The starting design is a 121-residue nanobody (VHH) directed at an NfeD family protein from Cyanobacteriota. It lies against the target's strands and adjoining loops, using both its CDR3 loop and a face of its framework. All structures and binding outcomes here are computed, and none has been checked by experiment.

Target sequence: MSLTIFPNKIEIFHIAGIGKVSKTISAQHIGQVRFQATYWRARLHQTKSCTQILPGHEIRVIGREGLTLLVMPLAK

Starting nanobody sequence: QVQLQESGGGVVGPGGSLRLACAFSGRTSSTSYSAWFRQTPGEERDFVAAIDASSGSTSYGDFVEGRFTITRDNAKNTVNLQMNFLKPEDTADYYCAAIISRRGRPLNVYWGQGTQVTVSS

The predicted pose of the binder on its target:
Amino acid sequence: MSLTIFPNKIEIFHIAGIGKVSKTISAQHIGQVRFQATYWRARLHQTKSCTQILPGHEIRVIGREGLTLLVMPLAK
Amino acid sequence: QVQLQESGGGVVGPGGSLRLACAFSGRTSSTSYSAWFRQTPGEERDFVAAIDASSGSTSYGDFVEGRFTITRDNAKNTVNLQMNFLKPEDTADYYCAAIISRRGRPLNVYWGQGTQVTVSS
Repeated sequence: MSLTIFPNKIEIFHIAGIGKVSKTISAQHIGQVRFQATYWRARLHQTKSCTQILPGHEIRVIGREGLTLLVMPLAK
Repeated sequence: QVQLQESGGGVVGPGGSLRLACAFSGRTSSTSYSAWFRQTPGEERDFVAAIDASSGSTSYGDFVEGRFTITRDNAKNTVNLQMNFLKPEDTADYYCAAIISRRGRPLNVYWGQGTQVTVSS
């Protein structure tokens, strides 16, 4: 297994986008989001540990860590 | 614009190895990441591997489990995926991607046409 020596840099987008969950995303599980016609690994960013978002739901895409997208639930 | 061509797919027995290659052409200087994804019929594409164009840092999907290695050859403008210990569940179309990242902006992706890998018993 190849390990990264340095953690990936987090980059927050100037304007959050909208994606659609394609594989469940939770605090303990990197899932998948469809965003800009591309399927990406996605993890929740700064959310409650009980948060879970099932496939088909829209979410905010706020940034990235490497090529893993950082996502948050839609604002109310 | 960036253009991508995959090669190296084929049929192999379980436990075998294949080496995929992706050749980049066109405006390659803006590429921030090169990556491989794979897709089976009726499923969404899964992330396989990525390499950061500037740092050379790599990352892999969980299912890889140390069996694949992504490398880049800047002189040839190619990215390779060495796949070892192949399993039937690795059977998929494998797509190369060139990814452009600009500060504060969402990622842009250029896709290849795909190369089929079949692992048959």

Residues are numbered sequentially along each chain, with no antibody numbering scheme. The binder's CDR3 runs from the target's Trp40, Arg64 and Leu67 to the target loop holding Glu11, Phe13 and His14. The binder's Tyr33, in CDR1, also reaches Arg64 and Leu67, while its framework covers target residues Thr38 to Arg41.

## Candidate 1

The binder's Ala35, in CDR1, grazes the target's Leu67, and its Arg103, in CDR3, grazes the target's Glu11 and His14. What happens when both mutate to Tyr?

Predicted affinity falls sharply, and no reliable pose emerges. A large ring may not fit where the small alanine sat, but either mutation could be responsible. The starting design is kept.

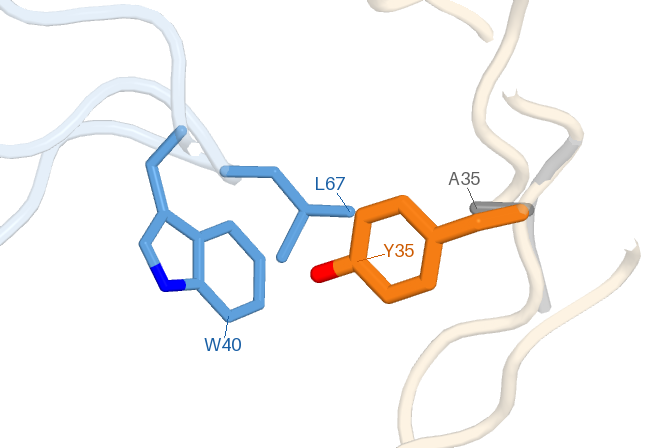
Ala35 to Tyr, laid onto the earlier pose near the target's Trp40 and Leu67, with the old side chain gray, the new one orange and target residues blue. The close-ups each come from a single predicted structure, whose polar contacts are dashed; the text goes by what most predictions agree on, which may be fewer bonds.

## Candidate 2

The binder's Tyr33 hydrogen-bonds to the target's Arg64 and rests against Gly66 and Leu67, while Thr58, in CDR2, has no lasting contact. How does Tyr33 to Leu, with Thr58 to Tyr, compare?

Predicted affinity holds about level, so neither mutation is kept. Leu33 retains only the contact with Leu67, Tyr58 finds no steady partner, and the binder's Gly104 loses a hydrogen bond to the target's Glu11. The bond from Tyr33 to Arg64 appears dispensable.

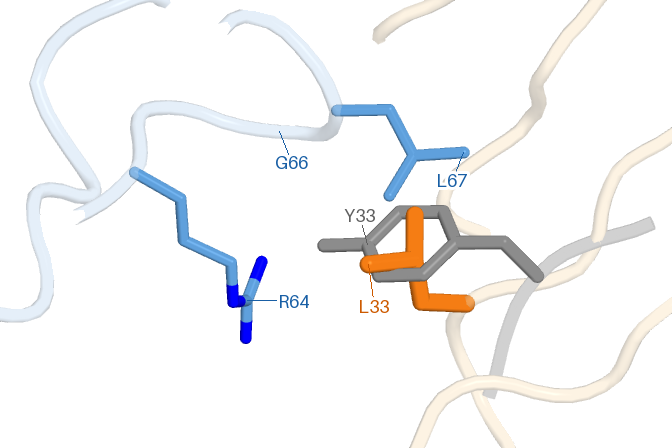
Tyr33 to Leu, beside the target's Arg64, Gly66 and Leu67.

## Candidate 3

What if the binder's Tyr33, with those same contacts to the target's Arg64, Gly66 and Leu67, mutates to Glu alone?

There is little change in predicted affinity, and tyrosine stays. Glu33 forms a salt bridge with Arg64 and still packs against Gly66 and Leu67. Elsewhere, the target's Glu11 trades a hydrogen bond with the binder's Gly104 for one with Ser101, and the binder's Arg45 meets the target's Thr38. The salt bridge may only just repay the cost of drawing charged groups away from water.

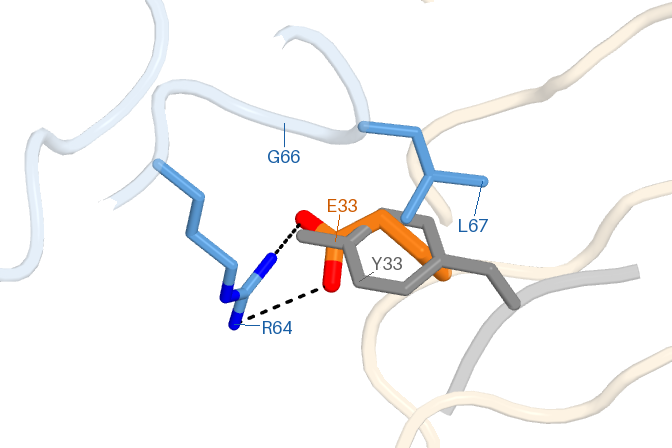
Tyr33 to Glu, with the target's Arg64, Gly66 and Leu67.

## Candidate 4

In CDR3, the binder's Ser101 hydrogen-bonds to the target's Arg64. What does Ser101 to Thr do?

Predicted affinity rises steeply, making this the best design so far. Thr101 packs against Arg64 in place of the hydrogen bond. In the framework, the binder's Glu43 and Asp46 now engage the target's Tyr39 and Glu44 meets Thr38, although the binder's Ala50 eases away from Leu67. Threonine's extra methyl group probably suits the hydrocarbon stretch of the arginine, and its branching may steady the loop.

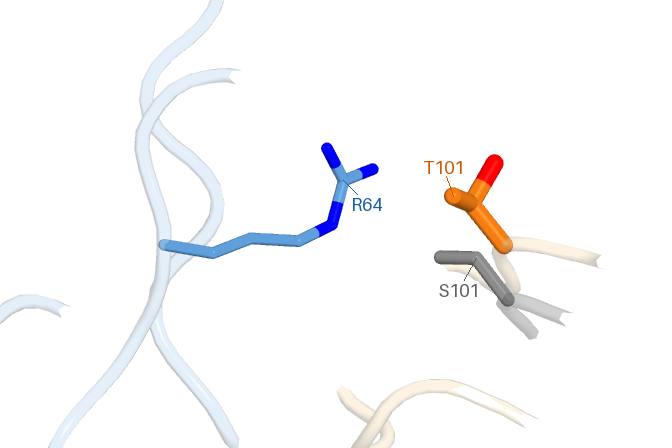
Ser101 to Thr, next to the target's Arg64.

## Candidate 5

In the best design so far, the binder's Tyr33 rests on the target's Gly66 and Leu67, and Ile99, in CDR3, on Trp40 and Leu67. Where does Tyr33 to Asp, plus Ile99 to Val, lead?

Predicted affinity falls, and the pair is dropped. Asp33 gains a salt bridge to Arg64 but leaves Gly66, while Val99 touches Arg64 and Leu67 and leaves Trp40. The framework contacts gained with Thr101 disappear, though the binder's Phe47 adds a backbone bond to the target's Tyr39. Two shorter side chains may shift how the binder sits.

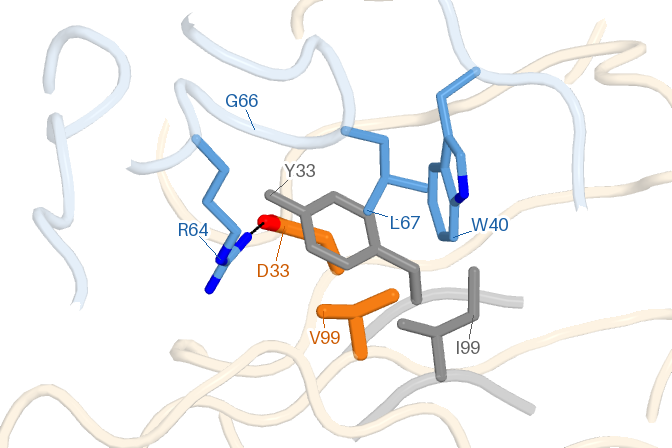
Tyr33 to Asp and Ile99 to Val, among the target's Trp40, Arg64, Gly66 and Leu67.

## Candidate 6

The binder's Ile99 and Leu107 both contact the target's Trp40 and Leu67, and Leu107 also reaches Arg64. What follows from Ile99 to Ala together with Leu107 to Ile?

A large fall in predicted affinity follows, with no dependable pose, so both mutations are discarded. Alanine removes much of a hydrophobic side chain, and isoleucine moves a branch closer to the backbone. Either could spoil the fit against this patch.

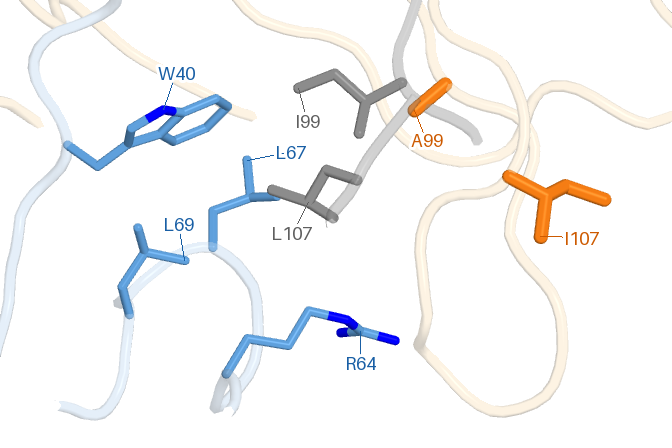
Leu107 to Ile and Ile99 to Ala, laid onto the earlier pose by the target's Trp40, Arg64, Leu67 and Leu69.

## Candidate 7

The binder's Tyr33 and Ile99 share the target's Leu67, with Tyr33 also on Gly66 and Ile99 on Trp40. How does the design fare with Tyr33 to Lys and Ile99 to Leu?

Predicted affinity falls a long way, the binder's placement becomes uncertain, and neither mutation is kept. Lysine would bring a positive charge near the target's Arg64, and leucine may fit differently from isoleucine, but their effects cannot be separated here.

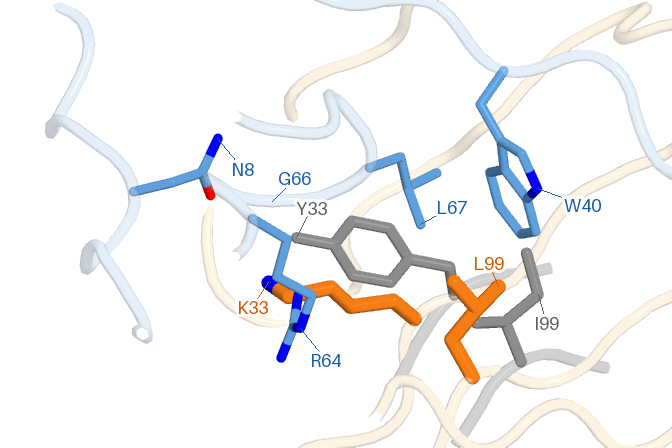
Tyr33 to Lys and Ile99 to Leu, with the target's Asn8, Trp40, Arg64, Gly66 and Leu67.

## Candidate 8

The binder's Ile99 packs against the target's Trp40 and Leu67. What is the effect of Ile99 to Asp by itself?

The fall in predicted affinity is severe, so isoleucine remains. Asp99 makes a salt bridge with Arg64 and still touches Leu67, but loses Trp40. Framework contacts rearrange, and the binder's Gly104 lets go of the target's Glu11. Burying a carboxylate among hydrophobic groups probably costs more than the salt bridge returns.

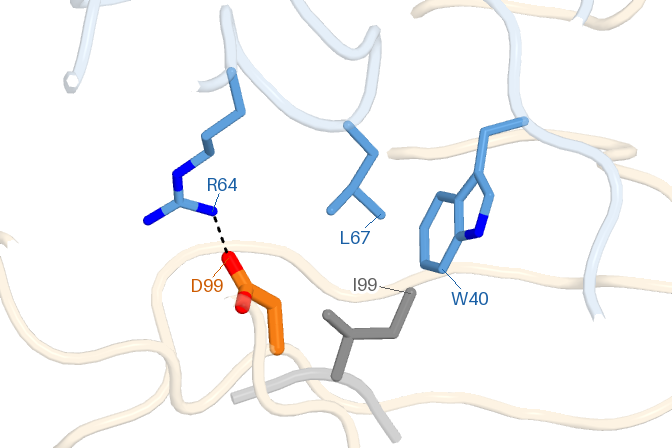
Ile99 to Asp, near the target's Trp40, Arg64 and Leu67.

## Candidate 9

The binder's Tyr33 lies on the target's Gly66 and Leu67, while Arg105, in CDR3, only brushes Glu11 and Phe13. What comes of Tyr33 to Ser with Arg105 to Phe?

Predicted affinity falls heavily and no trustworthy pose is found, so the pair is set aside. Serine may be too small to cover Leu67, or phenylalanine may disturb the CDR3 loop. This candidate cannot tell which.

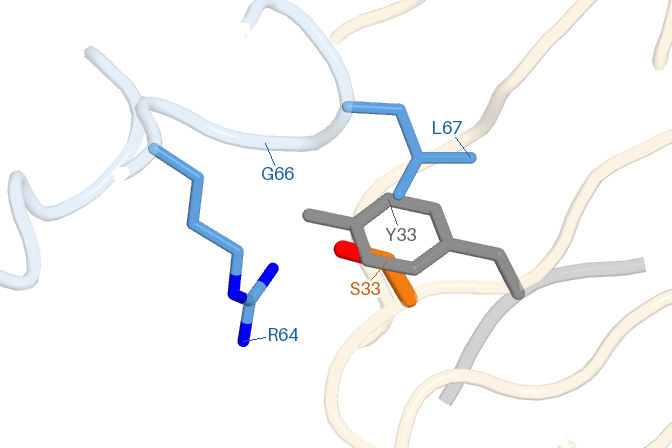
Tyr33 to Ser, with the target's Arg64, Gly66 and Leu67.

## Candidate 10

The binder's Thr58, in CDR2, makes no persistent contact with the target. What does Thr58 to Gln bring?

Predicted affinity is essentially unchanged, and threonine stays. Gln58 has no steady partner either, like the earlier tyrosine, which suggests that this position lies outside the working interface.

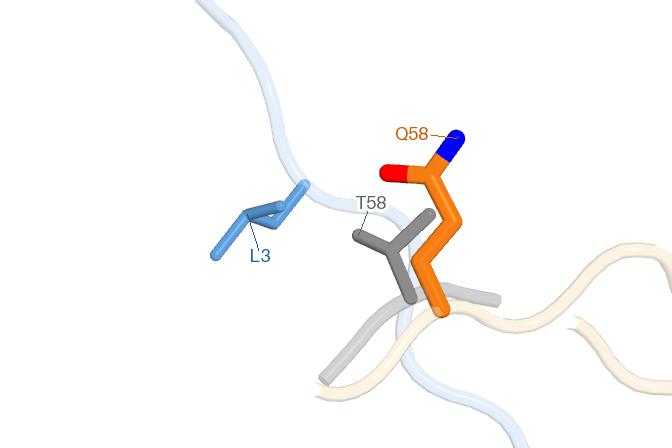
Thr58 to Gln, with the target's Leu3.

## Candidate 11

The binder's Ser34, in CDR1, has no regular target contact, whereas Leu107 packs on the target's Trp40, Arg64 and Leu67. What happens with Ser34 to Glu and Leu107 to Pro?

Predicted affinity rises, and both mutations join Thr101 in the best design so far. Glu34 has no steady contact, and Pro107 keeps Trp40 and Arg64 but gives up Leu67. The contacts alone do not explain the gain. Proline may hold CDR3 in a suitable shape, though an indirect effect of Glu34 is also possible.

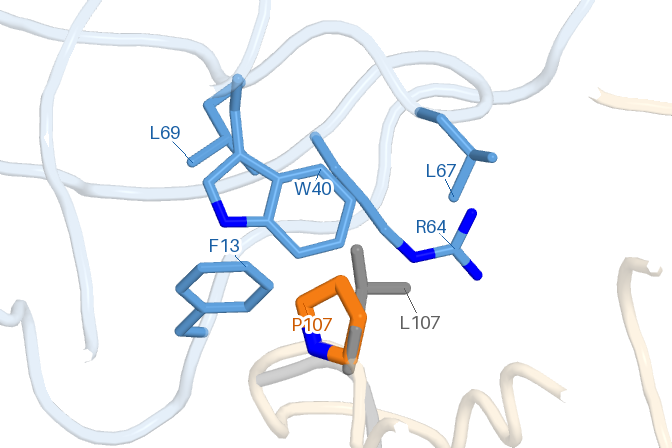
Leu107 to Pro, among the target's Phe13, Trp40, Arg64, Leu67 and Leu69.

## Candidate 12

The binder's Gly104, in CDR3, uses its backbone to hydrogen-bond with the target's Glu11 and with the backbone of His14. How does Gly104 to Pro turn out?

Predicted affinity falls markedly, and glycine is retained. Pro104 keeps the bond to His14 and packs against it, but the Glu11 bond is gone, and the binder's Pro107 comes off the target's Trp40. Proline has no backbone NH to donate. Since candidates 2 and 3 lose the Glu11 bond without apparent harm, distortion of the loop is probably the larger problem.

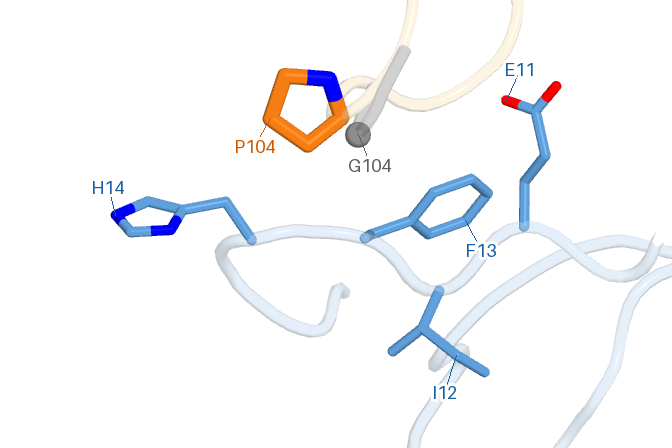
Gly104 to Pro, against the target's Glu11, Ile12, Phe13 and His14.

## Candidate 13

The binder's Ala53, in CDR2, makes no stable contact, and Val109, in CDR3, sits on the target's Trp40. What results from Ala53 to Val plus Val109 to Pro?

A rise in predicted affinity makes this the best design so far, with both mutations carried forward. Val53 has no steady contact, Pro109 stays on Trp40, and the binder's Pro107 now also reaches the target's Leu67 and Leu69. A stiffer CDR3 may settle more snugly on this hydrophobic surface, although Val53 could contribute too.

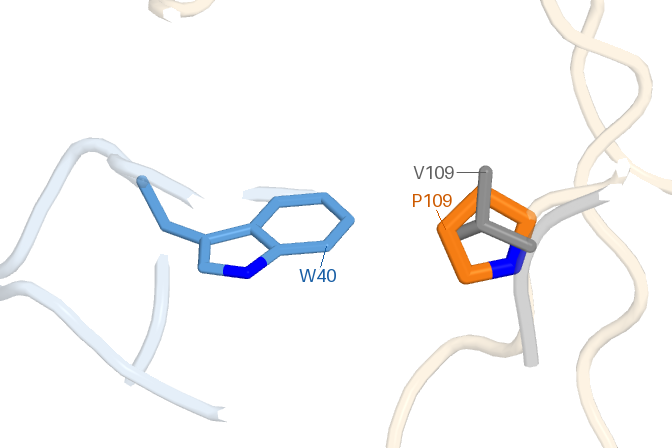
Val109 to Pro, beside the target's Trp40.

## Candidate 14

The binder's Ile99 still contacts the target's Trp40 and Leu67. What does Ile99 to Val do on its own?

Predicted affinity barely moves, and isoleucine is kept. Val99 holds Leu67 but loses Trp40, and the binder's Arg103 comes close to the target's like-charged Lys9. A slightly smaller, branched hydrophobic residue seems sufficient. That points toward Asp33, or the combination, as the trouble in candidate 5, though the surrounding design differs.

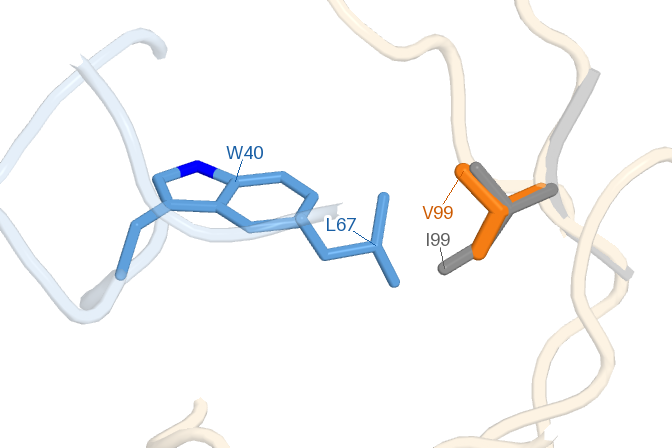
Ile99 to Val, by the target's Trp40 and Leu67.

## Candidate 15

The binder's Arg102, in CDR3, makes only glancing contact with the target's Glu11. What happens when Arg102 to Asp reverses its charge?

Predicted affinity stays much as it was, and the mutation is not adopted. Asp102 skims Glu11 just as lightly. This side chain probably faces mostly water, where its charge matters little.

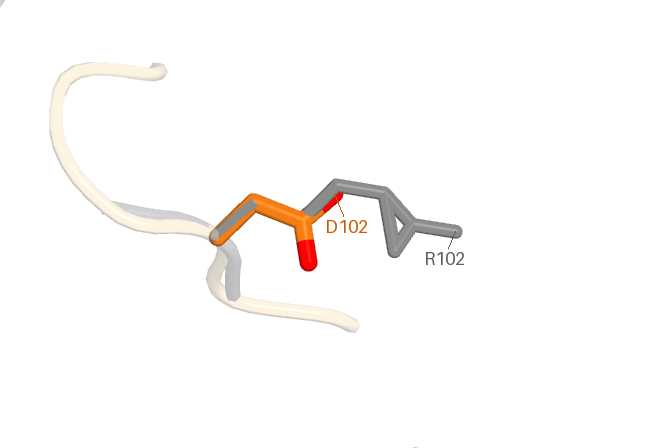
Arg102 to Asp, with no target residue near enough to be drawn.

## Candidate 16

The binder's Ala50, in CDR2, lightly touches the target's Leu67, and Arg103 lightly touches Glu11 and His14. How does Ala50 to Val, with Arg103 to Tyr, fare?

Predicted affinity falls, so neither mutation is kept. Val50 packs against Leu67 and Tyr103 against His14, but the binder's Ile99 loses the target's Trp40. Candidate 14 tolerates that loss, so the contacts do not fully explain the result. Tyr103 also appears in candidate 1, which makes it suspect, but it is never tested alone.

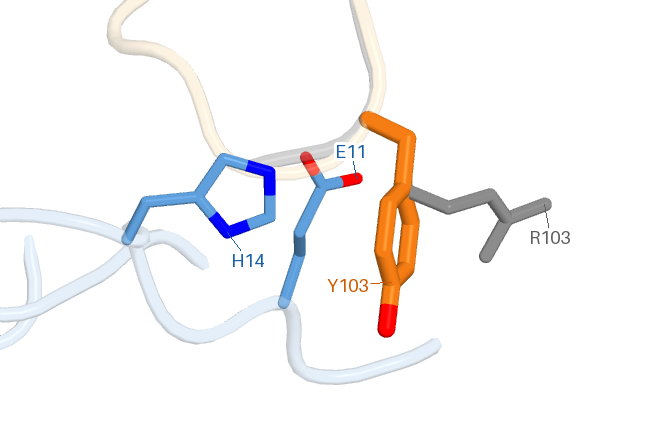
Arg103 to Tyr, near the target's Glu11 and His14.

## The final design

The best design overall is candidate 13, with a confidently modelled interface and predicted affinity far above that of the start. It carries Ser34 to Glu, Ala53 to Val, Ser101 to Thr, Leu107 to Pro and Val109 to Pro.

Final nanobody sequence: QVQLQESGGGVVGPGGSLRLACAFSGRTSSTSYEAWFRQTPGEERDFVAAIDVSSGSTSYGDFVEGRFTITRDNAKNTVNLQMNFLKPEDTADYYCAAIITRRGRPPNPYWGQGTQVTVSS

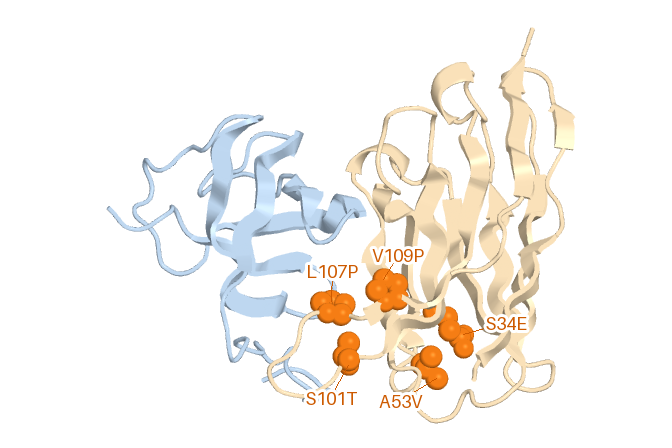
The whole final complex, with the target pale blue, the binder pale orange and the side chains that differ from the start as orange spheres.

## What this target wants

The predictions favor compact, largely hydrophobic CDR3 side chains over the target's Trp40, Arg64, Leu67 and Leu69. That means Ile or Val at binder position 99, Thr at 101, and Pro at 107 and 109, although each proline arrives with a second mutation. They also favor Gly104, whose backbone bonds to the target's Glu11 and His14, with the binder's Pro106 nearby on Phe13 and Phe35. Binder position 33 accepts Tyr, Leu or Glu, all of which reach Leu67.

The framework supplies the rest of the modelled interface. The binder's Phe37 and Trp111 pack on the target's Thr38, Arg45 and Phe47 make backbone bonds with Tyr39, and Glu44 and Asp62 form salt bridges with Arg34 and Arg41, respectively.

The predictions argue against Asp at binder position 99 and Pro at 104. Less firmly, because they come only in pairs, they discourage Lys, Ser or Asp at 33, Tyr at 35 or 103, and Ala or Leu at 99. The mutations tried at 58 and 102 make little difference, and no candidate that adds a salt bridge to the target's Arg64 raises predicted affinity.